Biochemist: The target is a helix-turn-helix protein from Burkholderiales: MISAFGEFVRDLRHKHSELLKDMAEKLTVTSAFLSAVETGRKSIPADWCQKIAAHYALPKSQVTKLKQAIDESQRSVTIDLDGQSAARRGVAVALARRFNELSDEELMQLRQNMFLLKPKGDK

The starting nanobody, numbered sequentially along its chain, is: QLQLVESGGGLVQAGGSLRLSCTASGSAYNMGWFRQGPGKEREFVASIYVGNGNTYYVDSVKGRFTISRDNAKNTLYLQMNSLKSEDTAVYYCAAQEYSDDKWTDHWGKGTRVTVSS

Structure prediction before any mutation:
């Protein structure tokens, strides 16, 4: 089954008249690895949103769609806790623990409440 | 920069309906409505994930409010039915934008909704 990311990049290759190997070369991976990422068997490398957007000169609207496709297809998210404060570690661990206990609605409520928080750097 | 312009606010009798609109000047990753009642903190009302159209609502508006989006017009809607006095607030359109490996939050100036008894 092809992932949302896989659908995006296959359509992108089609529009550019490219083969799998052509995109794989641009991303500096094997065709087998790219195919595995497209089918959700491998995680999407962290820098691929930027690399794909740059190599194909994607306009902002397509970068947004690419990011959405990546986020919908990603296998895991990692938060490095090494050296983090007790507060930051506690929040990360609590979320990981509760992730499978909360409903989709409850998790989205949490996400929306986070939208109200000021990001670092705001005055 | 992404601009958000709300419209559709006004005075309405309890039990009545209003439809709010928010026009965005560009692409958004996620969009939603928030509101701030007199003397209260701003609170979440409803959101829509632009990628797949999934919608989410605060419990107090479920079954009465419907969020939707017209992708061709970059316009977000909030249909508000069975309005109550506690729905009186300034309603703000909000969007998350992803650009240049950064997330930015955008807010409209708000549109006022007053529900009279």

Structural biologist: All structures and binding outcomes here are computed predictions, with no experimental measurement behind them.

Biochemist: The first step makes G51->N and D105->E in the binder. What happens?

Structural biologist: G51 grazes the target's Q68 and E72, and D105 grazes its F115. The pair is predicted to be severely damaging. No reliable bound structure emerges, so contacts cannot say which change is responsible. The starting design remains the current lead.

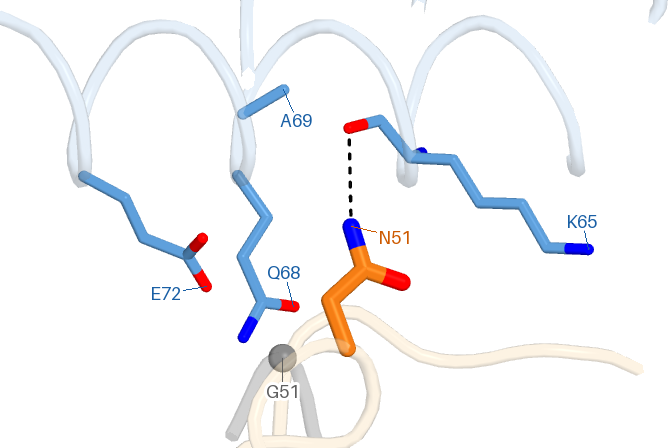
G51->N near target K65, Q68, A69 and E72, with the old side chain gray, the new one orange and target residues blue. These views use one predicted model apiece and draw its polar contacts as dashes; the description keeps to bonds found in a majority of the models.

Biochemist: What about Y29->P with N30->P?

Structural biologist: Y29 rests against target K67 and Q68 and hydrogen-bonds to D71, while N30 brushes target R111. This is predicted to be very damaging, leaving no dependable binding mode. Prolines cannot supply the tyrosine's ring or hydroxyl, and two together may distort the loop.

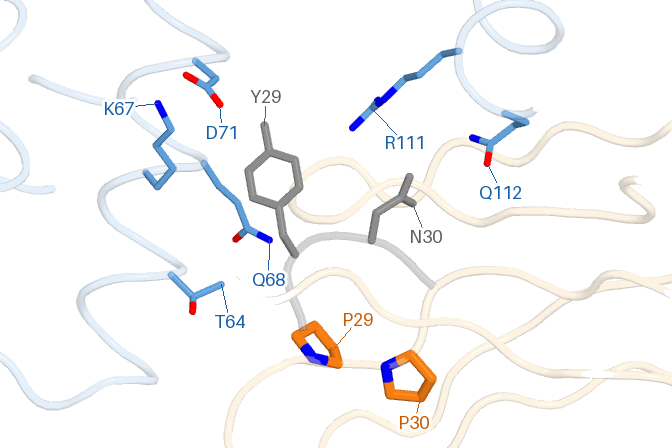
Y29->P and N30->P laid onto the earlier design's pose, with target T64, K67, Q68, D71, R111 and Q112.

Biochemist: And Y49->R with Q96->E?

Structural biologist: Y49 lies against target Q68 and E72, and Q96 against target F115. The predicted effect is severely damaging, and the binder cannot be placed reliably. Losing a ring or putting a charge beside the nonpolar F115 could each contribute.

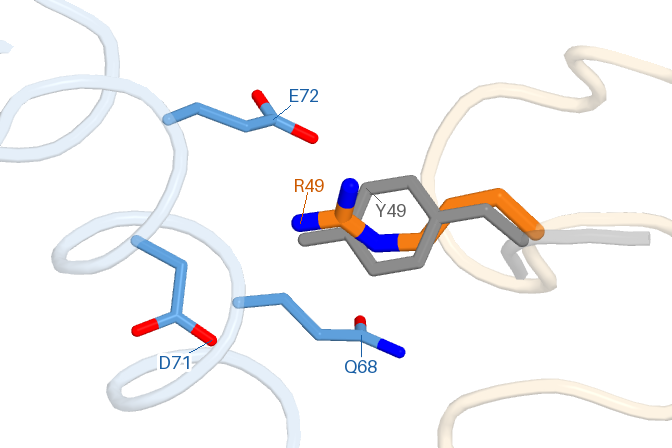
Y49->R with target Q68, D71 and E72.

Biochemist: How do N30->K and A95->Y fare?

Structural biologist: N30 just reaches target R111, and A95 has no consistent partner. Together the changes are predicted to be highly damaging, with no credible complex. Lysine might repel R111, or the bulky tyrosine might disturb the binder's own packing.

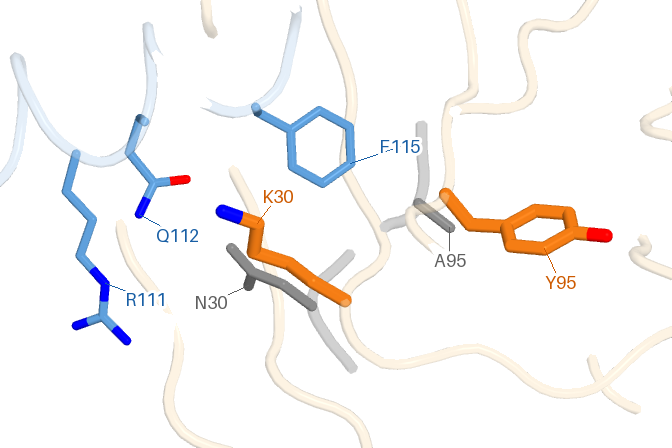
N30->K and A95->Y with target R111, Q112 and F115.

Biochemist: What does Y56->V do alone?

Structural biologist: Y56 leans on target M108. The change is predicted to be damaging, and the binding mode becomes uncertain. Methionine sits well against aromatic rings, and a short, branched valine probably cannot offer the same surface.

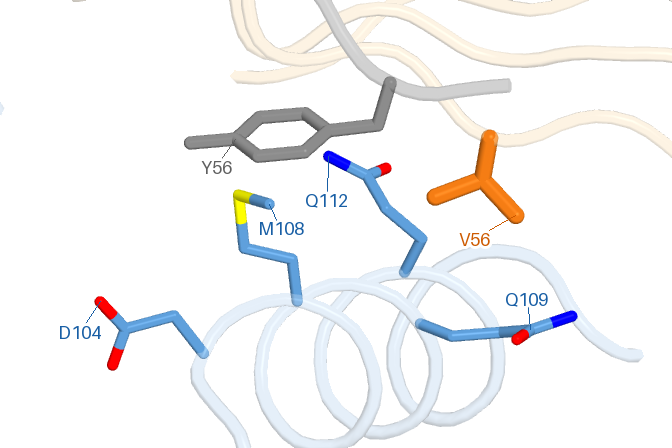
Y56->V with target D104, M108, Q109 and Q112.

Biochemist: Next, N30->Y with V50->I?

Structural biologist: Both old residues make only glancing contact, N30 with target R111 and V50 with target Q68. This step is predicted to be advantageous and becomes the current lead. Y30 lies along R111 and hydrogen-bonds to target Q112, I50 still only grazes Q68, and binder W107 gains contact with target K120. Tyrosine's longer reach is a plausible reason, though the changes are not separated.

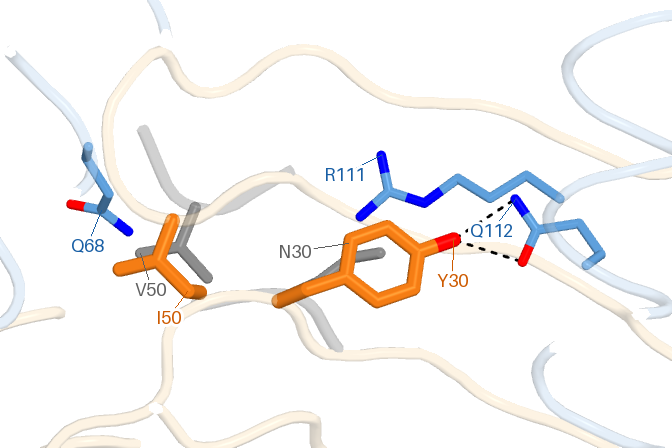
N30->Y and V50->I with target Q68, R111 and Q112.

Biochemist: From there, what about S27->R and Y30->R?

Structural biologist: S27 touches target S61, and Y30 has those contacts with R111 and Q112. The pair is predicted to be severely damaging, and no trustworthy complex forms. Added positive charge may be unwelcome near the target's R111 and lysines.

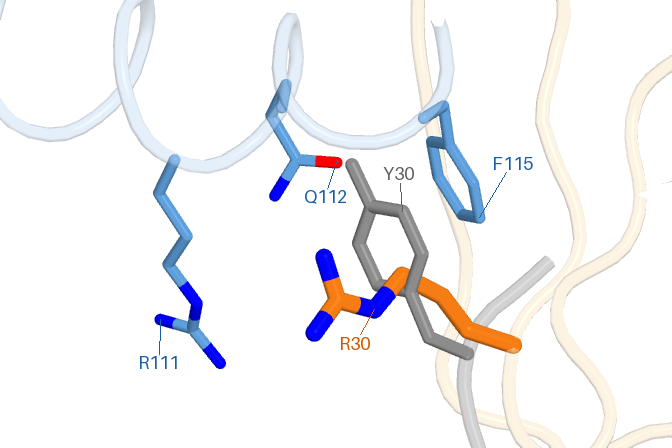
Y30->R with target R111, Q112 and F115.

Biochemist: And Y49->W with Y98->H?

Structural biologist: In the current lead Y49 only skims target R111, while Y98 nestles against target C49, V63 and K67. These changes are predicted to be very damaging, with no settled placement. Histidine may be too small and polar for that patch, or tryptophan too bulky at binder position 49.

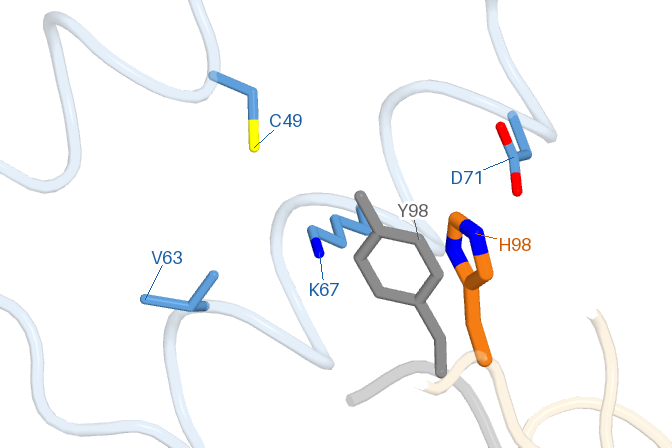
Y98->H with target C49, V63, K67 and D71.

Biochemist: What follows from Y49->F and W103->I?

Structural biologist: Y49 skims target R111, and W103 lies against target K67. The step is predicted to be damaging. F49 contacts target M108 and R111, but I103 has no steady partner. Among other shifts, binder Y29 trades target K67 and D71 for a hydrogen bond to R111, and Y98 loses target V63. The losses around K67 seem to outweigh the gains.

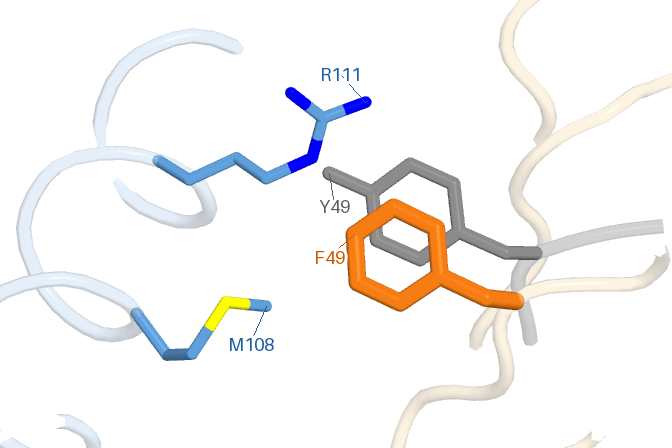
Y49->F with target M108 and R111.

Biochemist: And W103->F by itself?

Structural biologist: Replacing the tryptophan that rests on target K67 is predicted to be advantageous, so F103 joins the current lead. It rests on K67 too, so the contacts do not explain the gain. Perhaps the smaller ring fits more easily along the lysine's hydrocarbon stem.

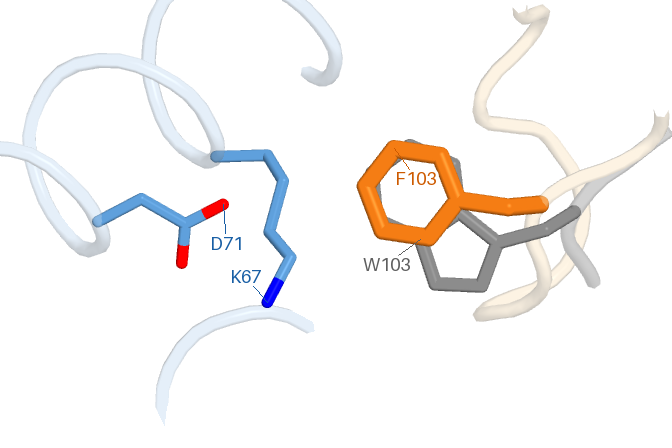
W103->F with target K67 and D71.

Biochemist: How about Y56->F with F103->L?

Structural biologist: Y56 touches target E105 and M108 and hydrogen-bonds to the E105 backbone, while F103 contacts target K67. The pair is predicted to be tolerated, leaving the current lead in place. F56 keeps only M108, and L103 makes no lasting contact. Elsewhere, binder Y49 gains a hydrogen bond to target R111, which may offset the losses.

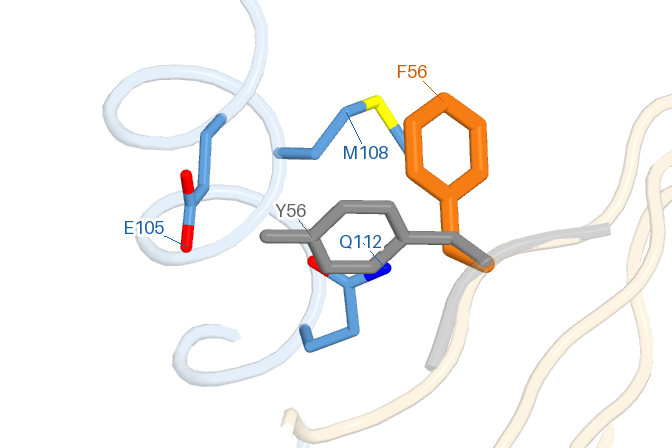
Y56->F with target E105, M108 and Q112.

Biochemist: What do G51->L and Y98->F do?

Structural biologist: G51 grazes target Q68, and Y98 covers target C49, V63 and K67. They are predicted to be tolerated, and neither is carried forward. L51 reaches target Q68, A69 and E72, while F98 keeps the tyrosine's partners. That suggests the ring at 98 matters more than its hydroxyl.

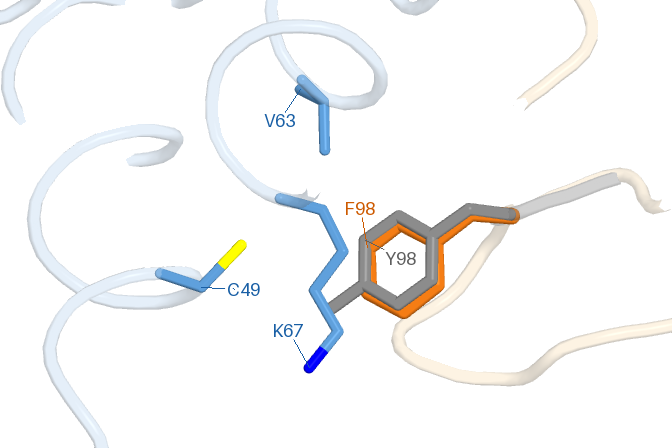
Y98->F with target C49, V63 and K67.

Biochemist: And Y98->D?

Structural biologist: Y98 sits on that same patch of target C49, V63 and K67. This single change is predicted to be severely damaging, with no reliable complex. Although a lysine is nearby, the site apparently needs broad nonpolar contact, which a short, charged aspartate cannot give.

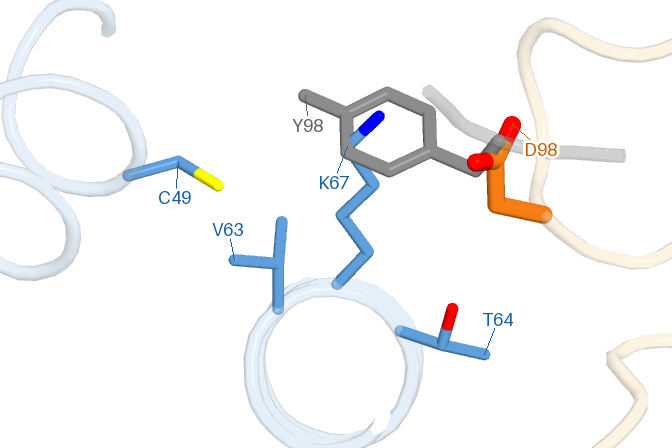
Y98->D with target C49, V63, T64 and K67.

Biochemist: What about Y30->N with G53->D?

Structural biologist: Y30 now contacts target R111, Q112 and F115 and hydrogen-bonds to Q112, whereas G53 has no regular partner. The step is predicted to be tolerated, and the current lead stays. N30 merely brushes R111 and D53 finds no steady contact. Binder Y29 and I50 settle against target D71 and Q68, respectively, perhaps compensating. So Y30 appears dispensable in this setting.

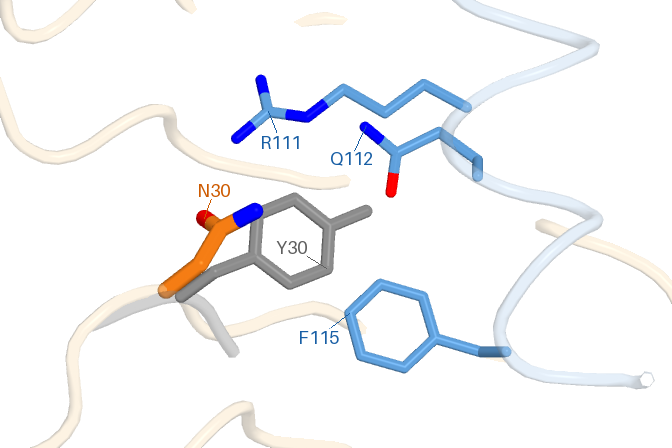
Y30->N with target R111, Q112 and F115.

Biochemist: How do I50->V and G51->H fare?

Structural biologist: Both old residues lightly touch target Q68. The combination is predicted to be advantageous and becomes the current lead. V50 still only grazes Q68, but H51 lies against target T64 and K65 and makes a backbone hydrogen bond with Q68. Binder Y49 also gains a hydrogen bond to target R111. Histidine plausibly fills space that glycine leaves empty, though the valine could contribute.

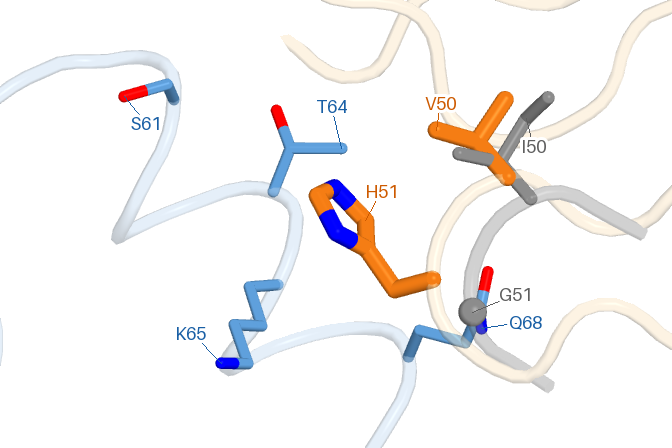
G51->H and I50->V with target S61, T64, K65 and Q68.

Biochemist: And Y49->Q with E97->F?

Structural biologist: Y49 contacts target Q68 and R111, hydrogen-bonding to the latter, and E97 forms a salt bridge with target K60. The pair is predicted to be damaging and is not kept. Q49 scarcely reaches R111, and F97 has no stable partner. Binder Y29 and H51 also lose target T64, and Y30 loses R111. Removing the ring, the salt bridge or both probably loosens neighbouring contacts.

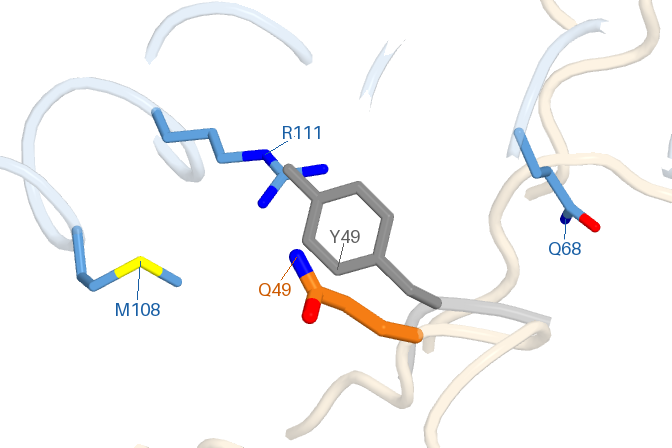
Y49->Q with target Q68, M108 and R111.

Biochemist: Which design comes out best overall?

Structural biologist: The one carrying N30->Y, G51->H and W103->F, with binder position 50 back to valine. It is predicted to be far better than the start: QLQLVESGGGLVQAGGSLRLSCTASGSAYYMGWFRQGPGKEREFVASIYVHNGNTYYVDSVKGRFTISRDNAKNTLYLQMNSLKSEDTAVYYCAAQEYSDDKFTDHWGKGTRVTVSS

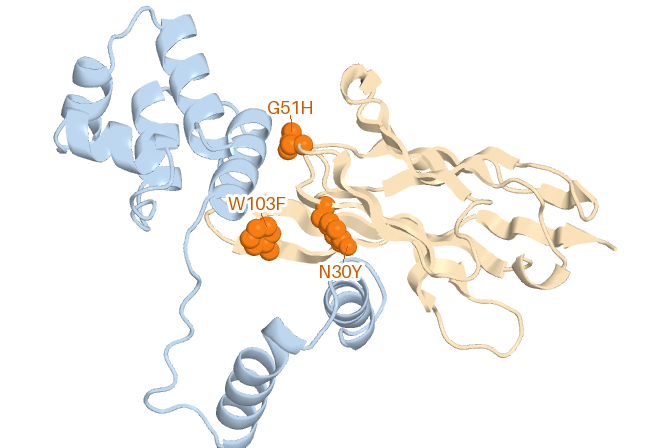
The whole final complex, with the target pale blue, the binder pale orange and side chains that differ from the start as orange spheres.

Biochemist: What does this target want from a binder?

Structural biologist: The predictions favor aromatic rings against its nonpolar patches and long side chains. Single changes give the clearest evidence: tyrosine over aspartate at 98, facing target C49, V63 and K67; tyrosine over valine at 56, on target M108; and phenylalanine over tryptophan at 103, on target K67. Within pairs, phenylalanine is tolerated at 56 and 98, and leucine at 103.

Less directly, they favor side chains that both pack and hydrogen-bond: binder Y29 by target K67 and D71, Y49 and the more dispensable Y30 by target R111, and H51 by target T64, K65 and Q68. The best design also pairs E97 with target K60 and covers target F115 and L116 with F34 and W107, although those two rings are never varied.

The predictions argue against short replacements at binder positions 56 and 98. With the caution that paired changes require, they also discourage prolines at 29 and 30, positive charge at 27 or 30, and replacing Y49 or E97.